Q: The target is a DUF3107 domain-containing protein from Deinococcus: MTTKLRIIQIDREEIVIKAATDQVIAEAREAMTSAQGVLTLEKKGWVYHLAGRHIIRLEVEHEDEQDEQKA

The starting antibody Fv, with heavy (HC) and light (LC) chains each numbered sequentially, is: VH: QVQLQQSGPRLVRPSQTLSLTCAISGDSINKRHNYWSWIRQSPSRGLEWLGRTNARDPDKDDYAVSVKSRITVNPDTSRNQFTLQLNSVTPEDTALYYCARVNGSHGGLGNAFDYWGQGTLVTVSS VL: QSALTQPASVSGSPGQSITISCTGTSSDGVRYDEVSWYQQHPDKAPKVLLYEVSKRPSGVSSRFSGSKSGNTASLTISGLQAEDQADYHCSSSLSFGRYVFGGGTKLTVL

Folding the sequences together gives this model.
């Protein structure tokens, strides 16, 4: 079982993590709860530092591994 | 002015693959806030969203559960167009197919479909 | 069957106000703050009337207004005119960029 995380920001920008760990999800929630919270993510060779106050929603979905593998 | 122009066959036999193309003018397929969808309409099911693609980030692509196992939506940035492929069609896939845009930028309409193609009636029949 | 329920038809006389409902359930995963409404005349593609419940795109008449309460969104058309005769569809977001449409409502202007 893998977990997909979608992060939606105030400018409607989305970041999707197809195989998010429980730790990454917990860190995302924590970043949203403090005025100076920062979420650090790595994707496609970039390190992102997201201000938690600019995250408006987290979406979490559990998927079977076969459903996530396309091509 | 943004325009979506559809093309593709109107008759497809059962078990074959339905393929449609949506050509975009007045906008670029490859903008990070542009999401490109296929939607179909039939008398029995009304409007039904099928899937979307974001040409900048395929991780943002997703599909309706009802067709997820049979559908692909592919951007073609070199031709500024995107395609629908729906495999293993049956008569239940007979519908009027639309392509449509969501623009998530501040100048857009949130998650609403602001521009639509003209529609392509596809019949699945022997 | 659609997760969003609309009446199959509504009717009104010119000058009246009518309301079309779009109702789901508490467990449907629908984002009721992101409801949009579309007008569709015969043989035409849908055209967006409202987005994010009540916002009007440029060029859409102020006779079209929207609201929500709980799991119900509503489109109200005031000062009904003959050209308002069309099908009306609600739509909203599900998680992960998925979308759902209501079943549609045929409006007849008497």
């Amino acid at each position: 079982m893998t977990t997909k995380l979608r992060i939606i920001q105030i400018d409607r920008e989305e970041i999707v993590i197809k195989a998010a760990t429980d730790q990454v999800i917990a860190e995302a929630r924590e970043a949203m709860t403090s005025a100076q919270g920062v979420l650090t993510l790595e994707k496609k060779g970039w390190v992102y530092h997201l201000a938690g106050r600019h995250i408006i929603r987290l979406e979490v979905e559990h998927e079977d591994e076969q459903d996530e593998q396309k091509a | 002015q943004v325009q979506l122009q559809q093309s593709g066959p109107r008759l497809v036999r059962p078990s074959q693959t339905l393929s449609l193309t949506c050509a975009i003018s007045g906008d670029s397929i490859n903008k990070r806030h542009n999401y490109w969808s296929w939607i179909r309409q039939s008398p029995s099911r009304g409007l039904e969203w099928l899937g979307r693609t974001n040409a900048r980030d395929p991780d943002k692509d997703d599909y309706a559960v009802s067709v997820k196992s049979r559908i692909t939506v592919n951007p073609d940035t070199s031709r500024n167009q995107f395609t629908l492929q729906l495999n293993s069609v049956t008569p239940e896939d007979t519908a009027l197919y639309y392509c449509a845009r969501v623009n998530g930028s501040h100048g857009g309409l949130g998650n609403a479909f602001d521009y639509w193609g003209q529609g392509t009636l596809v019949t699945v029949s022997s | 069957q659609s997760a969003l329920t609309q009446p199959a038809s509504v009717s009104g006389s010119p000058g009246q106000s009518i309301t079309i409902s779009c109702t789901g359930t508490s467990s449907d995963g629908v984002r009721y703050d992101e409801v949009s409404w579309y007008q569709q005349h015969p043989d035409k593609a849908p055209k967006v009337l409202l987005y994010e419940v009540s916002k009007r795109p440029s060029g859409v008449s102020s006779r079209f207004s929207g609201s929500k309460s709980g799991n119900t969104a509503s489109l109200t058309i005031s000062g009904l005119q003959a050209e308002d005769q069309a099908d009306y569809h609600c739509s909203s977001s599900l998680s992960f960029g998925r979308y759902v449409f209501g079943g549609g409502t045929k409006l007849t202007v008497l």

A: All structures and binding outcomes here are computed predictions, not measurements.

Q: HC Arg52, in CDR-H2, forms a salt bridge with target Glu14 and lies near the like-charged target Arg6. Say we engineer in HC Arg52Tyr. Gain, loss, or no real change?

A: A predicted loss. No reliable binding pose emerges, so the cause is uncertain, though removing the positive charge may matter.

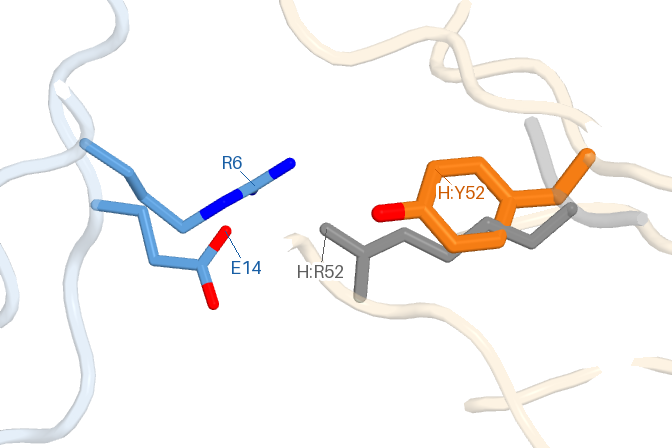
HC Arg52Tyr is shown with the old side chain gray, the new one orange, and target Arg6 and Glu14 blue. The close-ups each come from a single predicted structure, whose polar contacts are dashed; the text goes by what most predictions agree on, which may be fewer bonds.

Q: HC His33, in CDR-H1, hydrogen-bonds to target Glu13. How does HC His33Phe bind compared with the starting design?

A: It is predicted to bind more tightly and becomes the current lead. The ring rests against target Arg12 and Glu13. Covering their hydrocarbon stretches may outweigh losing both the hydrogen bond and HC Arg32's salt bridge to Glu13.

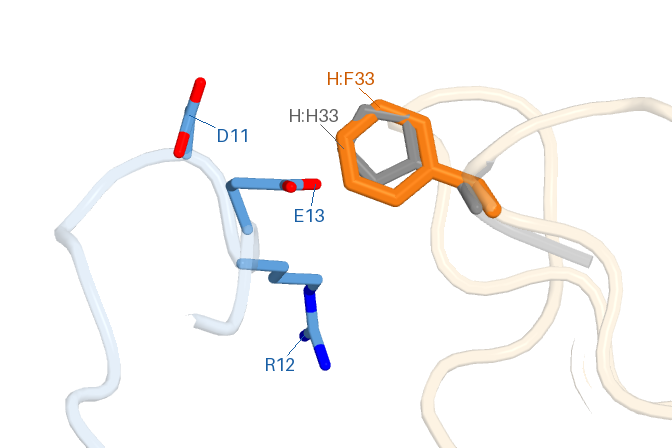
HC His33Phe is shown with target Asp11, Arg12 and Glu13.

Q: Back at HC Arg52, the partner of target Glu14, how does HC Arg52Asn alter the interaction?

A: The modelled interaction is diminished. Asparagine makes no lasting contact with the target, perhaps because it is short and neutral.

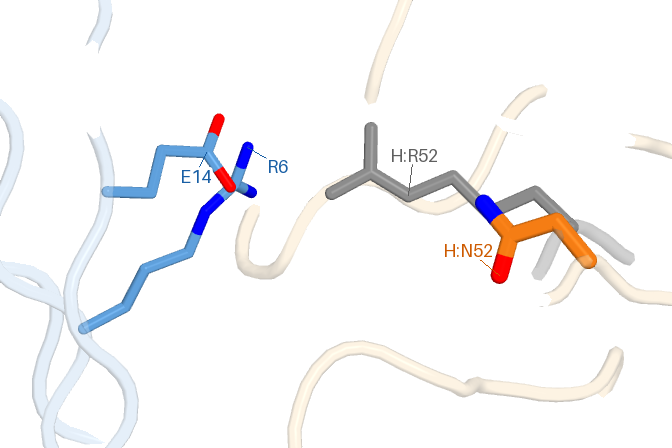
HC Arg52Asn is shown with target Arg6 and Glu14.

Q: What happens when that same salt-bridging arginine gets the swap HC Arg52Lys?

A: Predicted binding probably stays level, so arginine remains. Lysine still sits near target Arg6 but lacks the bridge to target Glu14. A long, positive side chain may therefore matter more than that particular pairing.

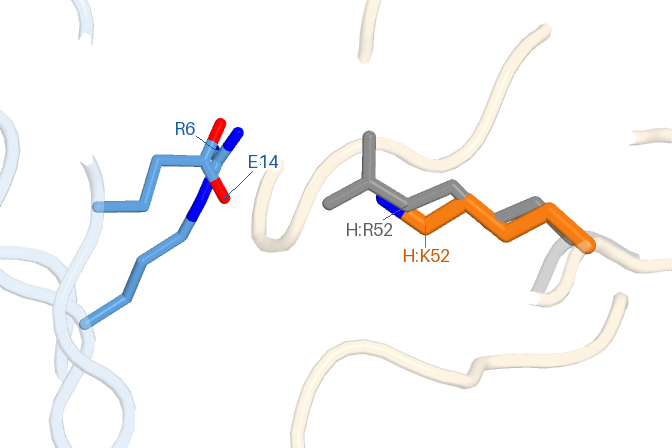
HC Arg52Lys is shown with target Arg6 and Glu14.

Q: LC Ser95, in CDR-L3, grazes target Arg6 and Glu59. Is LC Ser95Asn a gain, a loss, or no real change?

A: No real change is predicted, and serine stays. Asparagine leans on target Glu59, but that contact apparently adds little.

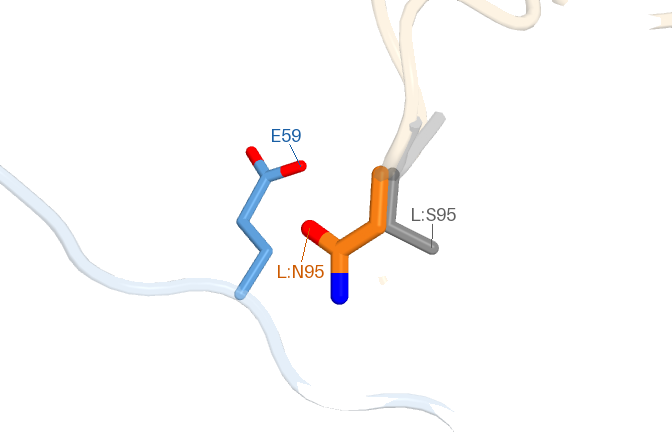
LC Ser95Asn is shown with target Glu59.

Q: HC Asp57, in CDR-H2, forms salt bridges with target Lys43 and Lys44. How does HC Asp57Trp compare with the current lead?

A: It is expected to bind far more weakly, and its pose is unresolved. A bulky, neutral ring is likely a poor substitute for a small acid facing two lysines.

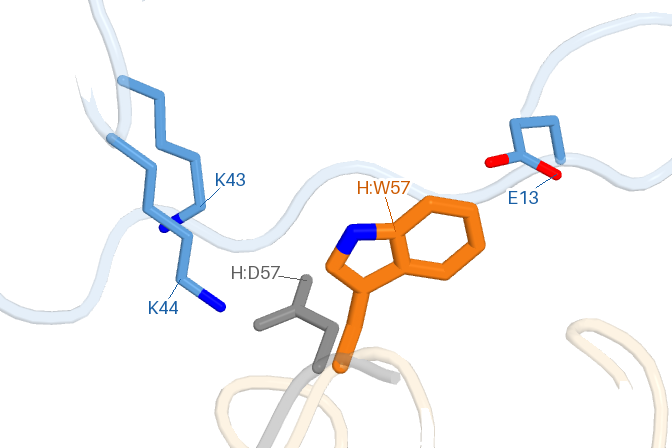
HC Asp57Trp is shown with target Glu13, Lys43 and Lys44.

Q: HC Asn111, in CDR-H3, has no consistent target contact. How does HC Asn111Lys alter the interaction?

A: The computed interaction is diminished. Lysine forms a salt bridge with target Glu14 and other polar contacts appear, while HC Phe33 loses its packing against target Arg12. These contacts do not clearly explain the decline, but they show that new salt bridges need not help.

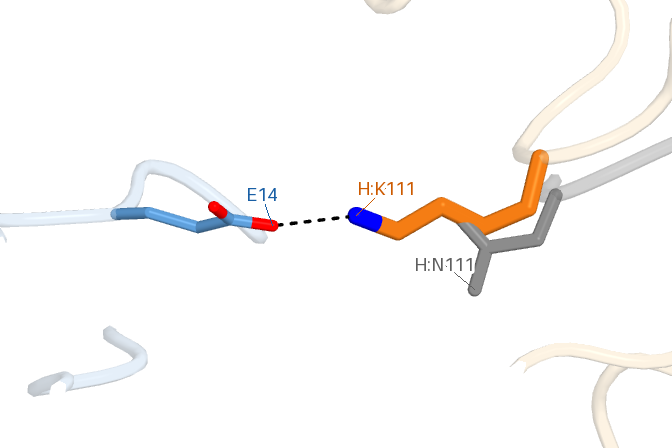
HC Asn111Lys is shown with target Glu14.

Q: LC Arg31, in CDR-L1, lies against target Arg57, which shares its charge. What happens with LC Arg31Tyr?

A: Predicted binding improves, and the swap joins HC His33Phe in the current lead. Tyrosine packs against target Arg57 and Glu59 and hydrogen-bonds to Glu59. It likely relieves charge repulsion while keeping a broad contact surface.

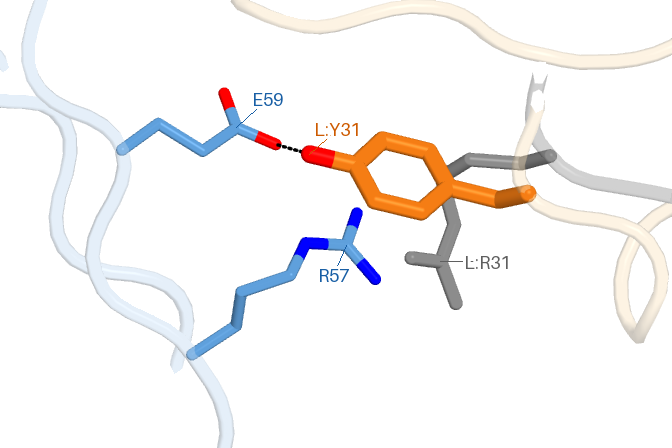
LC Arg31Tyr is shown with target Arg57 and Glu59.

Q: HC Asp59, in CDR-H2, contacts target Val16, Lys18 and Lys43, forming a salt bridge with the last. HC Gly104, in CDR-H3, brushes target Asp11 and Arg12. Is HC Asp59Tyr + HC Gly104Asn a gain, a loss, or neither?

A: A large predicted loss, with no dependable pose. Removing the acid beside target Lys43 is a plausible cause, but this step cannot separate the two swaps.

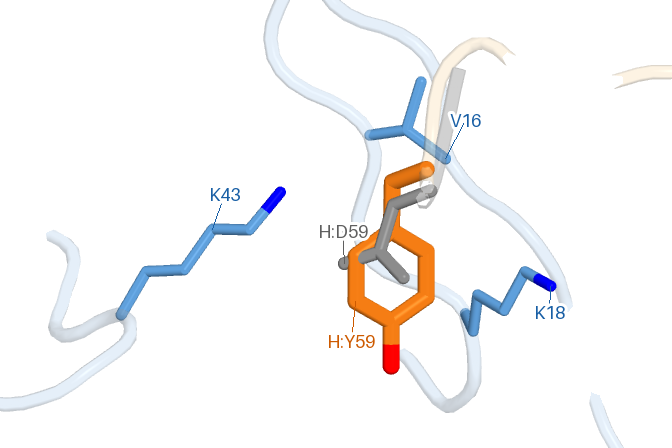
HC Asp59Tyr is overlaid on the earlier design's pose, with target Val16, Lys18 and Lys43.

Q: LC Phe96, in CDR-L3, sits against target Lys4, Leu5, Arg6, Glu59, Val60 and Glu61, with a backbone hydrogen bond to Glu59. How does LC Phe96Asn compare with the current lead?

A: It is predicted to bind far more weakly. Asparagine only skims target Arg6, Glu59 and Glu61, and LC Tyr31 stops packing against Glu59. A small polar group probably cannot cover both target strands as the ring does.

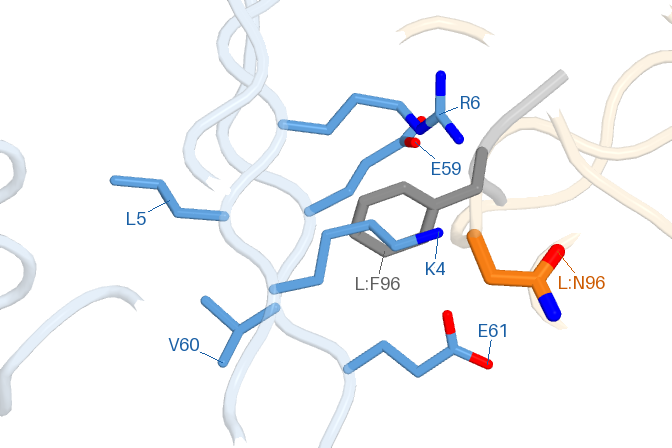
LC Phe96Asn is shown with target Lys4 to Arg6 and Glu59 to Glu61.

Q: In the current lead's CDR-H1, HC Arg32 again forms a salt bridge with target Glu13, and HC Tyr35 rests on target Glu14. How does HC Arg32Gly + HC Tyr35Trp alter the interaction?

A: The modelled interaction is greatly diminished. Tryptophan keeps the Glu14 contact, but glycine makes no stable one, and HC Phe33 loses its packing against target Arg12 and Glu13. Either added flexibility or added bulk could be unsettling the loop.

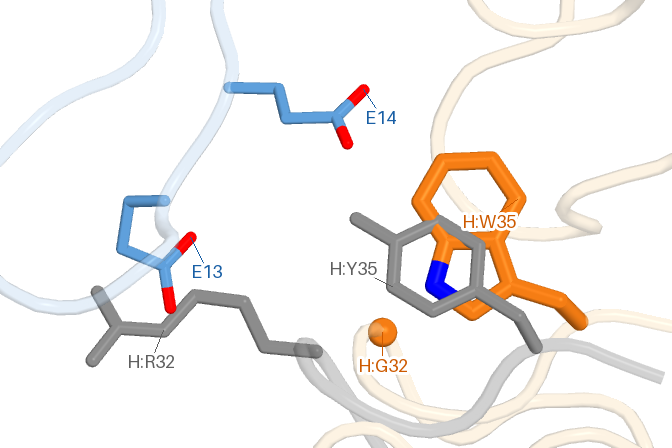
HC Arg32Gly + HC Tyr35Trp is shown with target Glu13 and Glu14.

Q: In CDR-H3, HC Gly104 brushes target Asp11 and Arg12, while HC Asn111 has no regular target partner. What happens with HC Gly104Thr + HC Asn111Tyr?

A: Predicted binding improves, and both swaps enter the current lead. Both new side chains pack against target Arg12, while HC Phe33 gives up that contact. They may enclose the arginine more fully, though neither can be credited alone.

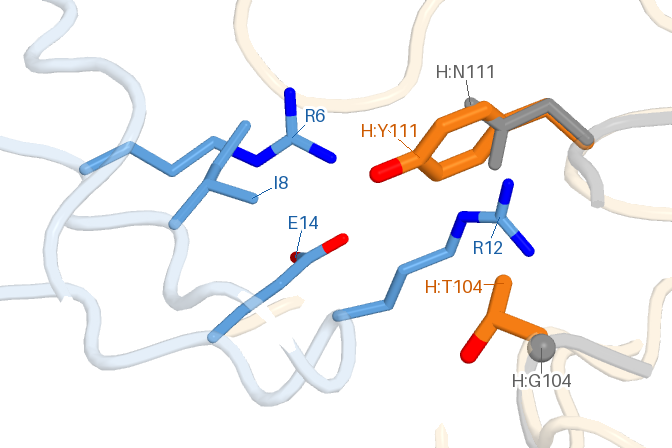
HC Gly104Thr + HC Asn111Tyr is shown with target Arg6, Ile8, Arg12 and Glu14.

Q: HC Arg32 now just grazes target Glu13. LC Arg98, in CDR-L3, forms a salt bridge with target Glu61 near the like-charged target Lys4. Is HC Arg32Tyr + LC Arg98Lys a gain, a loss, or neither?

A: A large predicted loss. The new tyrosine packs against and hydrogen-bonds to target Glu13, but the lysine has no persistent target contact. The missing Glu61 bridge may contribute, though this step isolates neither swap.

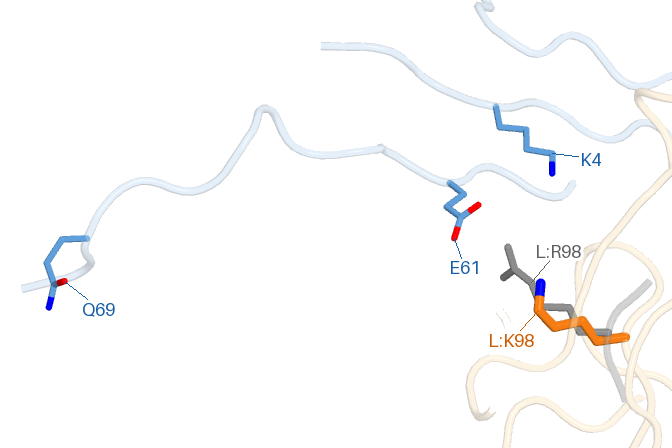
LC Arg98Lys is shown with target Lys4, Glu61 and Gln69.

Q: HC Tyr35 now lightly touches target Glu14, and HC Thr104 lies against target Arg12. How does HC Tyr35Phe + HC Thr104Arg compare with the current lead?

A: It is expected to bind far more weakly. Both positions keep their contacts, yet packing is lost between HC Phe33 and target Glu13, and between HC Tyr111 and target Arg12. The new arginine may crowd or repel Arg12, but the missing tyrosine hydroxyl could also matter.

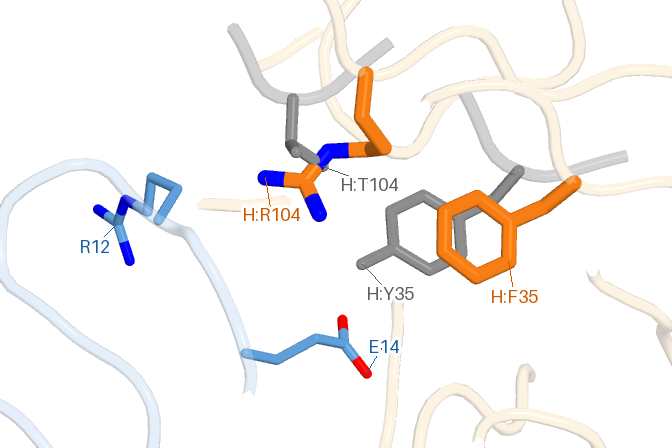
HC Tyr35Phe + HC Thr104Arg is shown with target Arg12 and Glu14.

Q: How does LC Arg98Lys alone, replacing the arginine paired with target Glu61, alter the interaction?

A: The computed interaction is diminished. Lysine hardly reaches Glu61, suggesting that arginine's length and forked tip matter beyond its charge. The decline is smaller than when HC Arg32Tyr accompanies it, so that swap probably adds to the pair's cost.

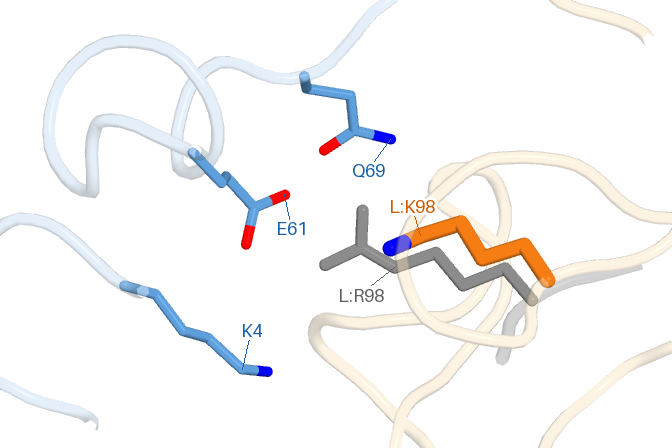
LC Arg98Lys is shown with target Lys4, Glu61 and Gln69.

Q: LC Phe96 still spans target Lys4 to Arg6 and Glu59 to Glu61. What happens with LC Phe96Asp?

A: Predicted binding deteriorates sharply, and no trustworthy pose appears. As with asparagine, losing the ring is the likely cause, and the acid may also repel target Glu59 and Glu61.

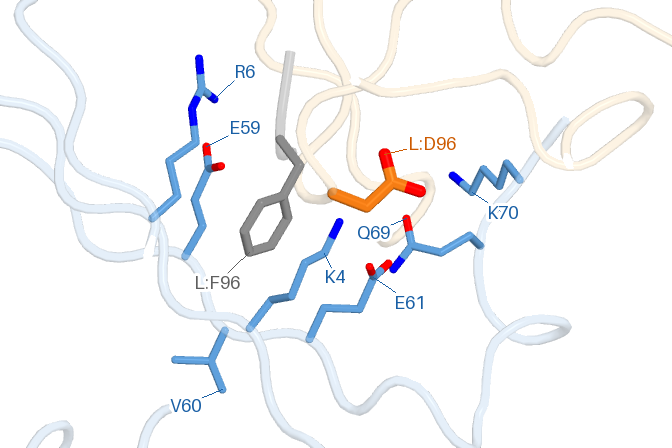
LC Phe96Asp is overlaid on the earlier design's pose, with target residues including Lys4, Arg6, Glu59, Val60 and Glu61.

Q: Which design is best overall?

A: The one carrying HC His33Phe + HC Gly104Thr + HC Asn111Tyr + LC Arg31Tyr. It is predicted to bind far better than the start, with moderate confidence in the modelled interface.

Its sequence is: VH: QVQLQQSGPRLVRPSQTLSLTCAISGDSINKRFNYWSWIRQSPSRGLEWLGRTNARDPDKDDYAVSVKSRITVNPDTSRNQFTLQLNSVTPEDTALYYCARVNTSHGGLGYAFDYWGQGTLVTVSS VL: QSALTQPASVSGSPGQSITISCTGTSSDGVYYDEVSWYQQHPDKAPKVLLYEVSKRPSGVSSRFSGSKSGNTASLTISGLQAEDQADYHCSSSLSFGRYVFGGGTKLTVL

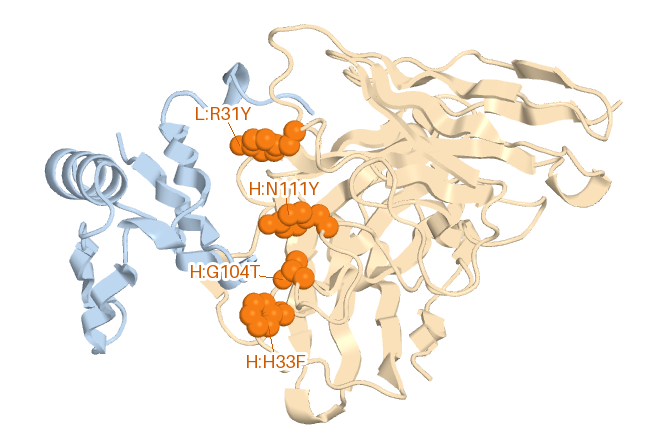
The whole final complex is shown with the target pale blue, the binder pale orange, and side chains that differ from the start as orange spheres.

Q: What does this target want from a binder?

A: The predictions favor uncharged, mostly aromatic side chains lying against its charged strands. LC Phe96 spans two strands, LC Tyr31 covers target Arg57 and Glu59, HC Phe33 rests on target Glu13, and HC Thr104 and Tyr111 together meet target Arg12.

Around these, they favor keeping HC Asp57, and possibly HC Asp59, as acids facing the target's lysines, along with LC Arg98 opposite target Glu61 and arginine or lysine at HC position 52.

They disfavor small polar residues at LC position 96, a bulky neutral ring at HC position 57, and lysine at LC position 98 or HC position 111. Changes to HC Arg32 and Tyr35, and asparagine or arginine at HC position 104, also warrant caution, though that evidence comes only from paired swaps.